Designing a nanobody against ribonuclease VapC29

The target is VapC29, a ribonuclease from the Mycobacteriaceae, and the binder is a nanobody of 118 residues. Every structure and every change in binding described here is a computer prediction, not an experimental observation.

The target sequence, which may be one domain of the protein: MTVLLDANVLIALVVAEHVHHDAAADWLMASDTGFATCPMTQGSLVRFLVRSGQSAAAARDVVSAVQCTSRHEFWPDALSFAGVEVAGVVGHRQVTDAYLAQLARSHDGQLATLDSGLAHLHGDVAVLIPTTT

The starting nanobody, numbered sequentially along its chain: QVQLVESGGGLVQPGGSLRLSCVDSRSNRKIDRENWYRQAPGKERELVAALGLFGLPSYADSVKGRFTISRDNAKNTVYLQMRDLKPEDTAVYYCNLRDSAYRGDNPWGQGTQVTVSS

A model of the two together, with the target as the first chain:
């Protein structure tokens, strides 16, 4: 069962000094299951890296490194938002989460997140990555 | 029982360069982060550079622009290229590789001494 990484999980894995890097890495490396990225999560990663001072070319090279990982699957943006389940979505910040959750459902996969609210709202498909309190 | 071997340290004048190497044994390991630390006499060990799971480097502010971390997967070796060395860079340098399979038990090597003096 392949797991789609939400943008914050992907960023945590990429940035060595991220407060959740070790937790996300431990979780990912605990099994041999595949992981996925999609245009939306890749775009979020690139935007984050450029905002953090990386050149656009360097940020693109990071995406290439992620994609070259043997466990990686690319999930194209083939889902219309008209088909997204929006029950329980009340704020604009939950809209992207709902799309990613629906994309994971369409692939019979899961959505990995560091956000307990996301995991609660989309409990049928979301996996909350444990962090130490 | 895993041992890391650091090398490449030495005595160098201010403004000089050194390249440190860290060699890991050839085994099936789940390394998710490669780190270089340093410890000066009477001070705590501090992180100098890190390489994340997908190869994005990060650096302490004190070395940014002067040090470069890299990895050669064919040789199972992590490097720290140090340029424009300053007396405050004087320390024992340690490599540390984070293995997600052996949580809380990341081995330390012997370290390699870097001394920057005129």

The site is largely helical and has two chemical characters. One part is nonpolar, built around the target's Leu13, Val14, Phe35 and Val66, and the nanobody meets it with CDR2. The other carries the acidic Asp22 and Asp26, alongside His21, Ala25 and Met29, and faces CDR1 and CDR3. The target's Ala16 and Glu17 lie in a loop at the site. Each mutant below is made from the best design so far, called the template, and is judged against it.

1. What does L53Y do to a CDR2 leucine that rests against the target's Leu13? Computed binding goes down. The tyrosine keeps the Leu13 contact and extends to the target's Ala25, Leu28 and Met29, while its backbone hydrogen-bonds to His21. Met29 also trades partners, gaining the binder's Asp32 and losing its Ser100. The added contacts do not explain the decline, though a larger, more polar side chain may fit this spot less comfortably than leucine. The template stays as it is.

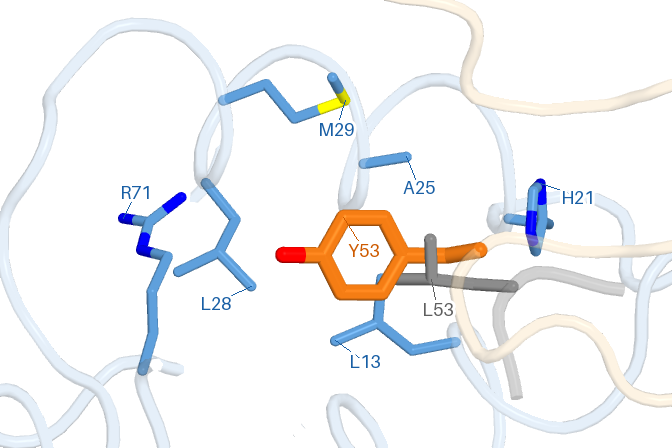
L53Y beside target residues Leu13, His21, Ala25, Leu28 and Met29, with the old side chain in gray, the new one in orange and the target's residues in blue. These views use one predicted model apiece and draw its polar contacts as dashes; the description keeps to bonds found in a majority of the models.

2. Ser58 in CDR2 forms a hydrogen bond with the target's Glu17, so how does S58D fare? The mutant underperforms in silico. The hydrogen bond is gone, and the aspartate places its negative charge close to that of Glu17. Other contacts rearrange too: the binder's Leu53 and Phe54 find extra nonpolar partners, while its Asp32 leaves the target's Ala25 and its Arg33 leaves Ala16. Exchanging a hydrogen bond for repulsion is the likely cost, and serine is kept.

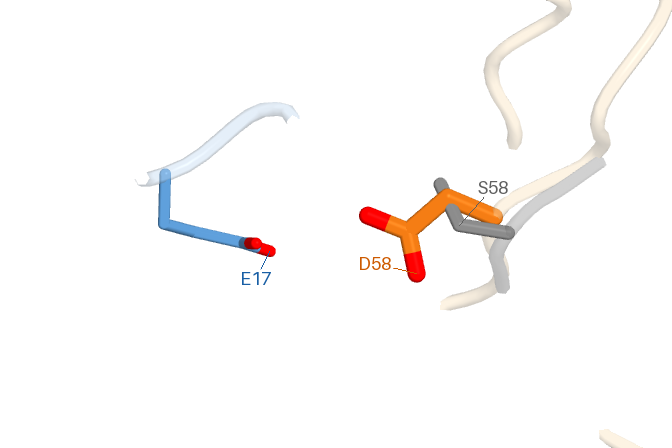
S58D next to the target's Glu17, with the old binder laid onto the new pose.

3. Does it matter if I31N makes a polar residue of the CDR1 isoleucine, which only grazes the target's Met29? By the model, the mutant is about as likely to bind as the template. Asn31 has no lasting contact with the target. Nearby, the binder's Lys30 lets go of Met29, while its Arg33 gains a salt bridge to Asp26 and a contact with Ala25. These shifts may offset one another, and position 31 itself seems to contribute little. The substitution is not adopted.

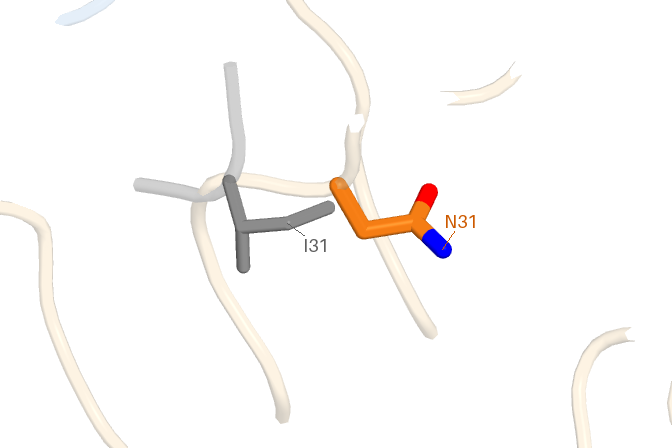
I31N, with no target residue close enough to be drawn.

4. Leu56 in CDR2 lies against the target's Val14; what follows when L56V shortens it? Computed binding drops sharply. The model can no longer place the nanobody on the target with confidence, so there are no new contacts to trust. Valine is still nonpolar, but it is shorter and branches close to the backbone, and it probably cannot reach far enough to cover this surface. Leucine remains in the template.

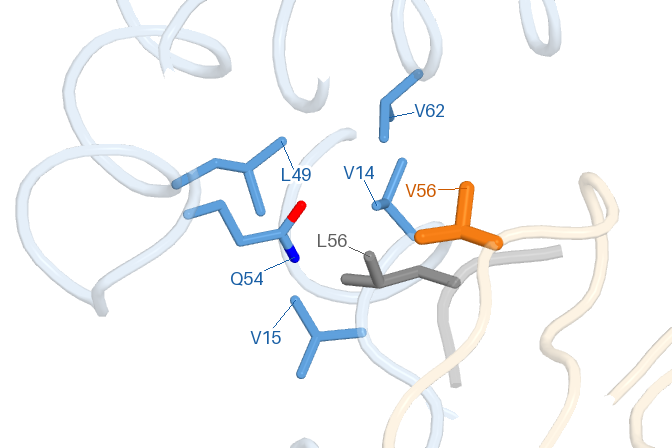
L56V with the target's Val14, Val15, Leu49, Gln54 and Val62.

5. And what of L51I, which swaps one isomer for another at a CDR2 position that just brushes the target's Ala16? Computed binding is essentially unchanged. Isoleucine has the same faint contact with Ala16 that leucine had. With size and nonpolar character preserved at the margin of the interface, the target presumably has little to tell them apart by. The template keeps Leu51.

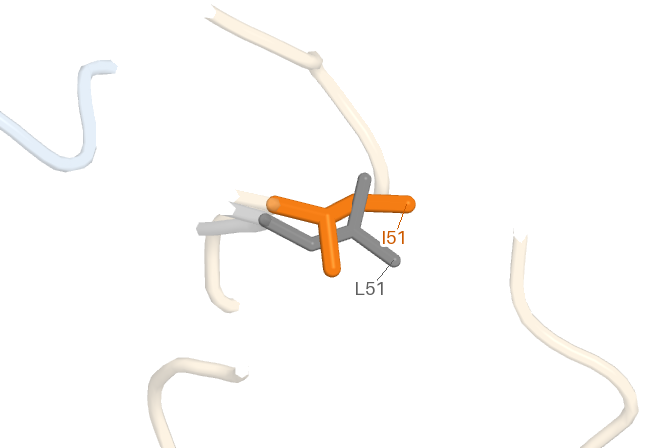
L51I, which has no target residue near enough to show.

6. How does the contact between the binder's Leu56 and the target's Val14 respond to an aromatic ring, as in L56F? This mutant outperforms the template in silico. Phenylalanine still touches Val14 and now also reaches the target's Leu49, Gln54 and Val62. Elsewhere, the binder's Lys30 forms a salt bridge with the target's Asp32, and the backbone of its Leu53 hydrogen-bonds to His21. The ring appears to fill a mostly nonpolar patch that leucine covers only in part, which also fits the result with the smaller valine. L56F is carried forward into the template.

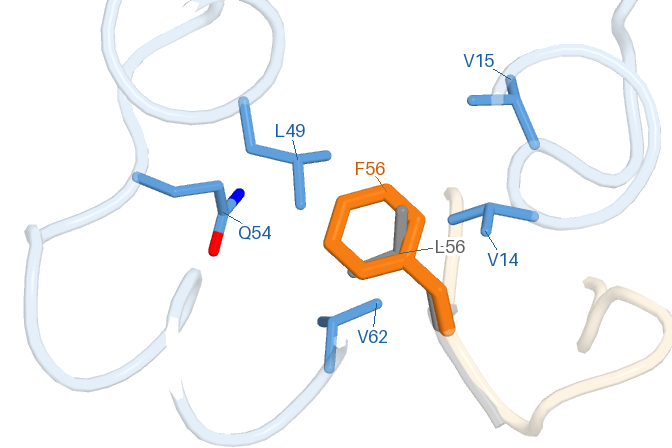
L56F among the target's Val14, Val15, Leu49, Gln54 and Val62.

7. The binder's Leu53 now leans on the target's Leu13, and its backbone hydrogen-bonds to both His21 and the backbone of Leu13. What happens with L53D? The nanobody becomes far less likely to bind, by the model, and no dependable arrangement of the complex emerges. Aspartate gives up the nonpolar contact and probably forces a charge into a greasy spot, where shedding water is costly. Taken with the tyrosine mutant, this suggests that the position suits a medium-sized hydrocarbon side chain. Leu53 stays.

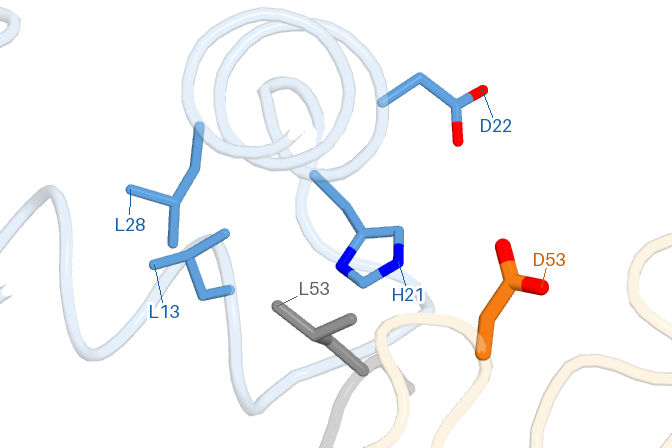
L53D with the target's Leu13, His21, Asp22 and Leu28.

8. In CDR3, Ser100 sits against the target's Met29, near the acidic Asp26. What is the effect of S100R? The mutant underperforms badly in silico, and its position on the target is uncertain. A positive charge might seem a natural match for an acidic neighbourhood, but arginine is also much longer than serine. There may be too little room for it, although without a reliable structure that remains a guess. Serine is retained.

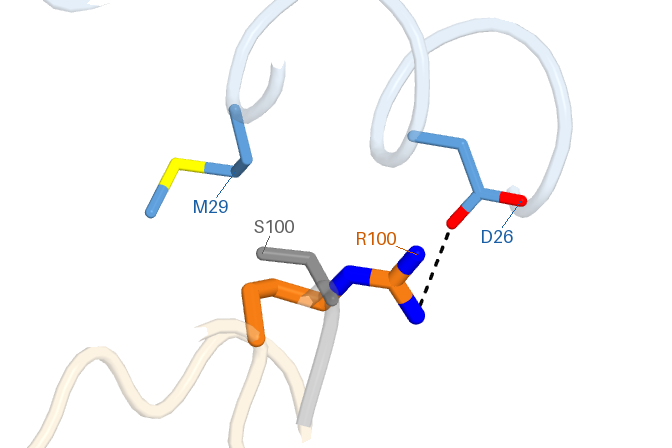
S100R near the target's Asp26 and Met29.

9. Gly52 in CDR2 lies lightly against the target's Leu13, Val14, Ala16 and His21. What does a single added methyl group, G52A, do there? Computed binding falls steeply, and the model finds no convincing way to dock the mutant. Light contact evidently need not mean spare room. Glycine may let the loop come very close to the target, or adopt a backbone shape that other residues resist. The template keeps its glycine.

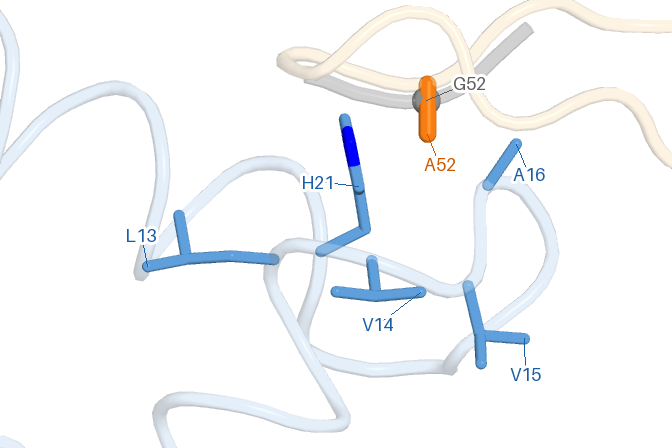
G52A with the target's Leu13, Val14, Val15, Ala16 and His21.

10. Does a flexible side chain that can hydrogen-bond behave differently, when G52Q replaces that same glycine skimming the target's Leu13, Val14, Ala16 and His21? By the model, this mutant too is much less likely to bind, with no trustworthy placement. Whatever bonds the amide could offer apparently do not make up for its bulk or for the loss of glycine's backbone freedom. The substitution is set aside.

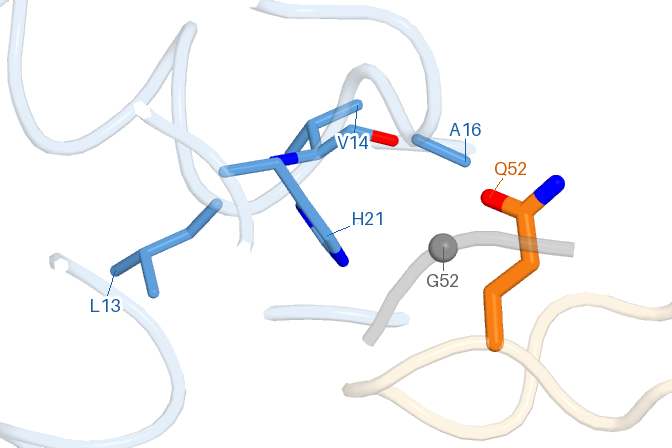
G52Q beside the target's Leu13, Val14, Ala16 and His21.

11. The binder's Phe56 spans the target's Val14, Leu49, Gln54 and Val62, so where does F56S leave the design? Computed binding goes down a long way, and the predicted complex is too uncertain to read. A small polar serine would leave most of that patch uncovered. The series now makes sense as a matter of nonpolar reach, with phenylalanine ahead of leucine, and valine and serine well behind. Phe56 stays in the template.

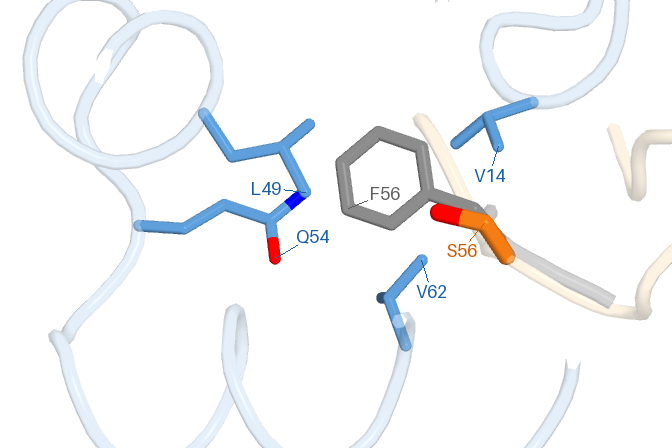
F56S with the target's Val14, Leu49, Gln54 and Val62.

12. What about G52K, which puts a positive charge where the binder's glycine just meets the target's Leu13, Val14, Ala16 and His21, not far from Asp22? It underperforms the template by a wide margin in silico, and the model cannot settle on a pose. Any attraction to Asp22 seems insufficient. Since nonpolar, polar and charged replacements all fare poorly, the likely trouble is having a side chain here at all. Gly52 is kept.

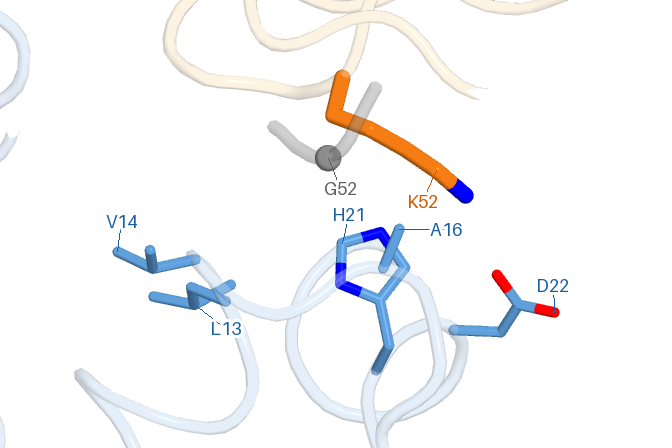
G52K with the target's Leu13, Val14, Ala16, His21 and Asp22.

13. Phe54 in CDR2 nestles among the target's Leu13, Val14, Phe35 and Val66. How does F54R compare? The mutant is far less likely to bind, by the model, and yields no credible complex. Arginine is large, but its charged tip needs water or polar partners, and these nonpolar residues offer neither. Losing the ring and introducing the charge probably both contribute. The template is unchanged.

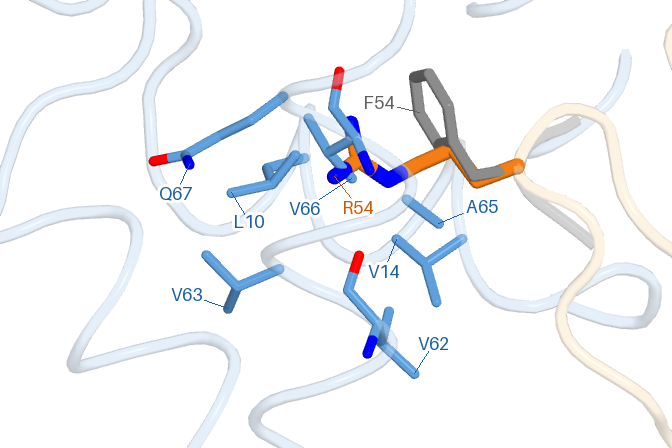
F54R near the target's Val14, Val62, Ala65 and Val66, with the mutant laid onto the earlier design's pose.

14. What comes of making R33K and Y102R together? Arg33 in CDR1 touches the target's Ala16 and His21 and forms a salt bridge with Asp22, whereas Tyr102 in CDR3 has no persistent target contact. Computed binding goes up. Lys33 preserves the arginine's contacts and adds a hydrogen bond to the backbone of Ala16, while Arg102 stays clear of the target. The binder's Asp32 now rests on His21, and its Leu53 loses the backbone hydrogen bond to that residue. Lysine may fit more neatly, or the extra positive charge at 102 may suit an acidic site from a distance. Neither substitution is tested alone, so the credit cannot be assigned, and both enter the template.

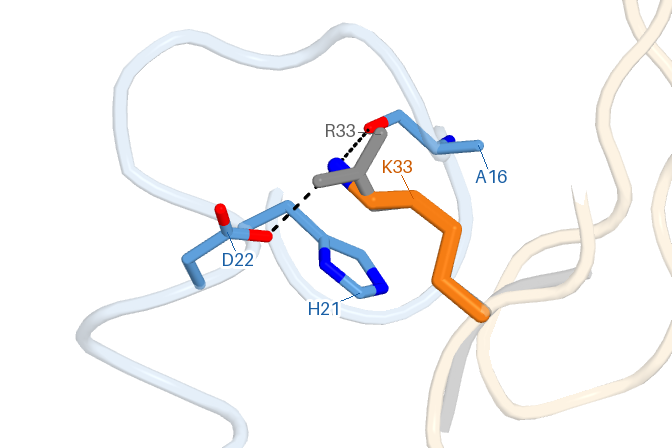
R33K beside the target's Ala16, His21 and Asp22.

15. Arg98 in CDR3 lies against the target's Asp22 and forms salt bridges with both Asp22 and Asp26. What is the result of R98Y? In silico, the mutant underperforms severely, and the model is unsure where it would sit. Tyrosine offers bulk and a hydroxyl group, but no positive charge. The salt bridges it cannot make are probably a main anchor on this acidic stretch of helix, so Arg98 remains.

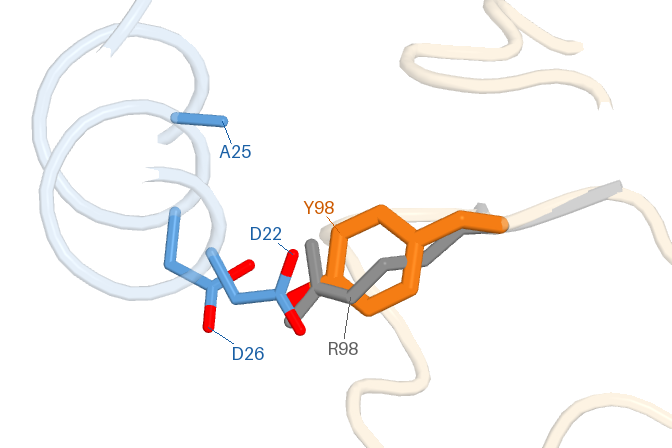
R98Y with the target's Asp22, Ala25 and Asp26, the mutant laid onto the earlier design's pose.

16. The binder's Asp32, in CDR1, touches the target's His21 and Ala25, hydrogen-bonds to His21 through its backbone, and sits close to Asp22 and Asp26. What does D32N change? The nanobody is more likely to bind, by the model. Asparagine keeps the Ala25 contact and hydrogen-bonds to Asp26, though it gives up His21. The binder's Ser100 now touches and hydrogen-bonds to Asp26 as well, and its Leu53 regains the backbone bond to His21, while Lys33 loses its bond to the backbone of Ala16. The likely explanation is that a neutral amide of nearly the same shape turns repulsion between acids into a hydrogen bond. D32N joins the template.

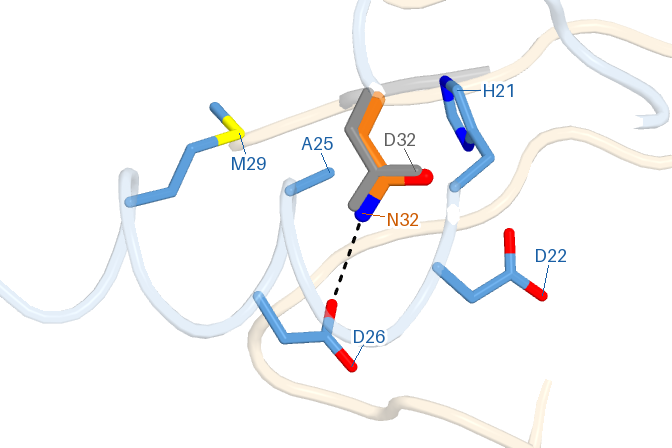
D32N with the target's His21, Asp22, Ala25, Asp26 and Met29.

17. On this template, how does G52V fare in place of the glycine that skims the target's Leu13, Val14, Ala16 and His21? Computed binding goes down heavily. This time there is a structure to read, in which valine presses on Ala16 and His21. The neighbouring Leu53 loses both its side-chain contact and its backbone hydrogen bond with the target's Leu13, and touches Met29 instead, while the binder's Lys33 loses Ala16. Gains elsewhere, including a salt bridge from the binder's Lys30 to the target's Asp32, do not compensate. The side chain seems to push the loop off its seat, which could also account for the alanine, glutamine and lysine results. Glycine stays.

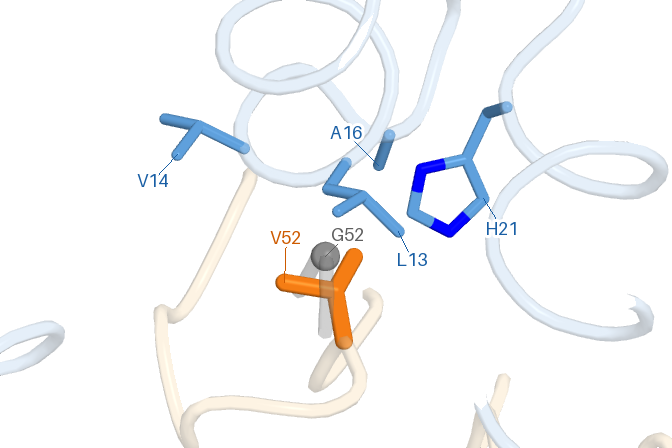
G52V beside the target's Leu13, Val14, Ala16 and His21.

The best design overall is mutant 16, which carries D32N, R33K, L56F and Y102R. It far outperforms the starting nanobody in silico, and its interface is predicted with confidence.

Its sequence: QVQLVESGGGLVQPGGSLRLSCVDSRSNRKINKENWYRQAPGKERELVAALGLFGFPSYADSVKGRFTISRDNAKNTVYLQMRDLKPEDTAVYYCNLRDSARRGDNPWGQGTQVTVSS

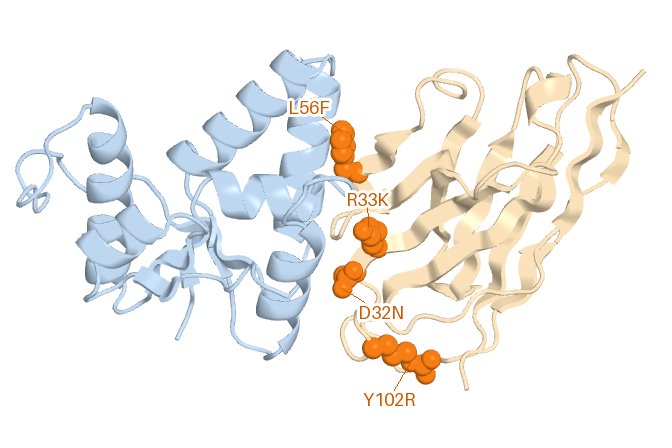
The whole final complex, with the target in pale blue, the binder in pale orange and the side chains that differ from the start as orange spheres.

So what does this target want from a binder? On its nonpolar side, the predictions favor a close-fitting CDR2. Leucine at binder position 53 lies on the target's Leu13 and pairs with its backbone. Phenylalanine at 54 covers Leu13, Val14, Phe35, Val66 and Thr69, and phenylalanine at 56 reaches from Val14 to Leu49, Gln54 and Val62. Glycine at 52 appears necessary for that loop to seat.

On the acidic side, the predictions favor positive charges and neutral hydrogen-bond donors. The binder's Arg98 pairs with Asp22 and Asp26, its Lys33 pairs with Asp22, and its Asn32 and small Ser100 hydrogen-bond to Asp26. Lys30 holds the target's Met29 at the edge. Lys33 and Arg102 are supported only as a pair, while positions 31 and 51 seem indifferent to the substitutions tried.

The modelled results argue against any side chain at 52, charge at 53 or 54, tyrosine at 53, a small residue at 56, loss of the positive charge at 98 and a long arginine at 100. They also disfavor acidic residues facing the target's own acids, whether at 32 beside Asp22 and Asp26 or at 58 beside Glu17.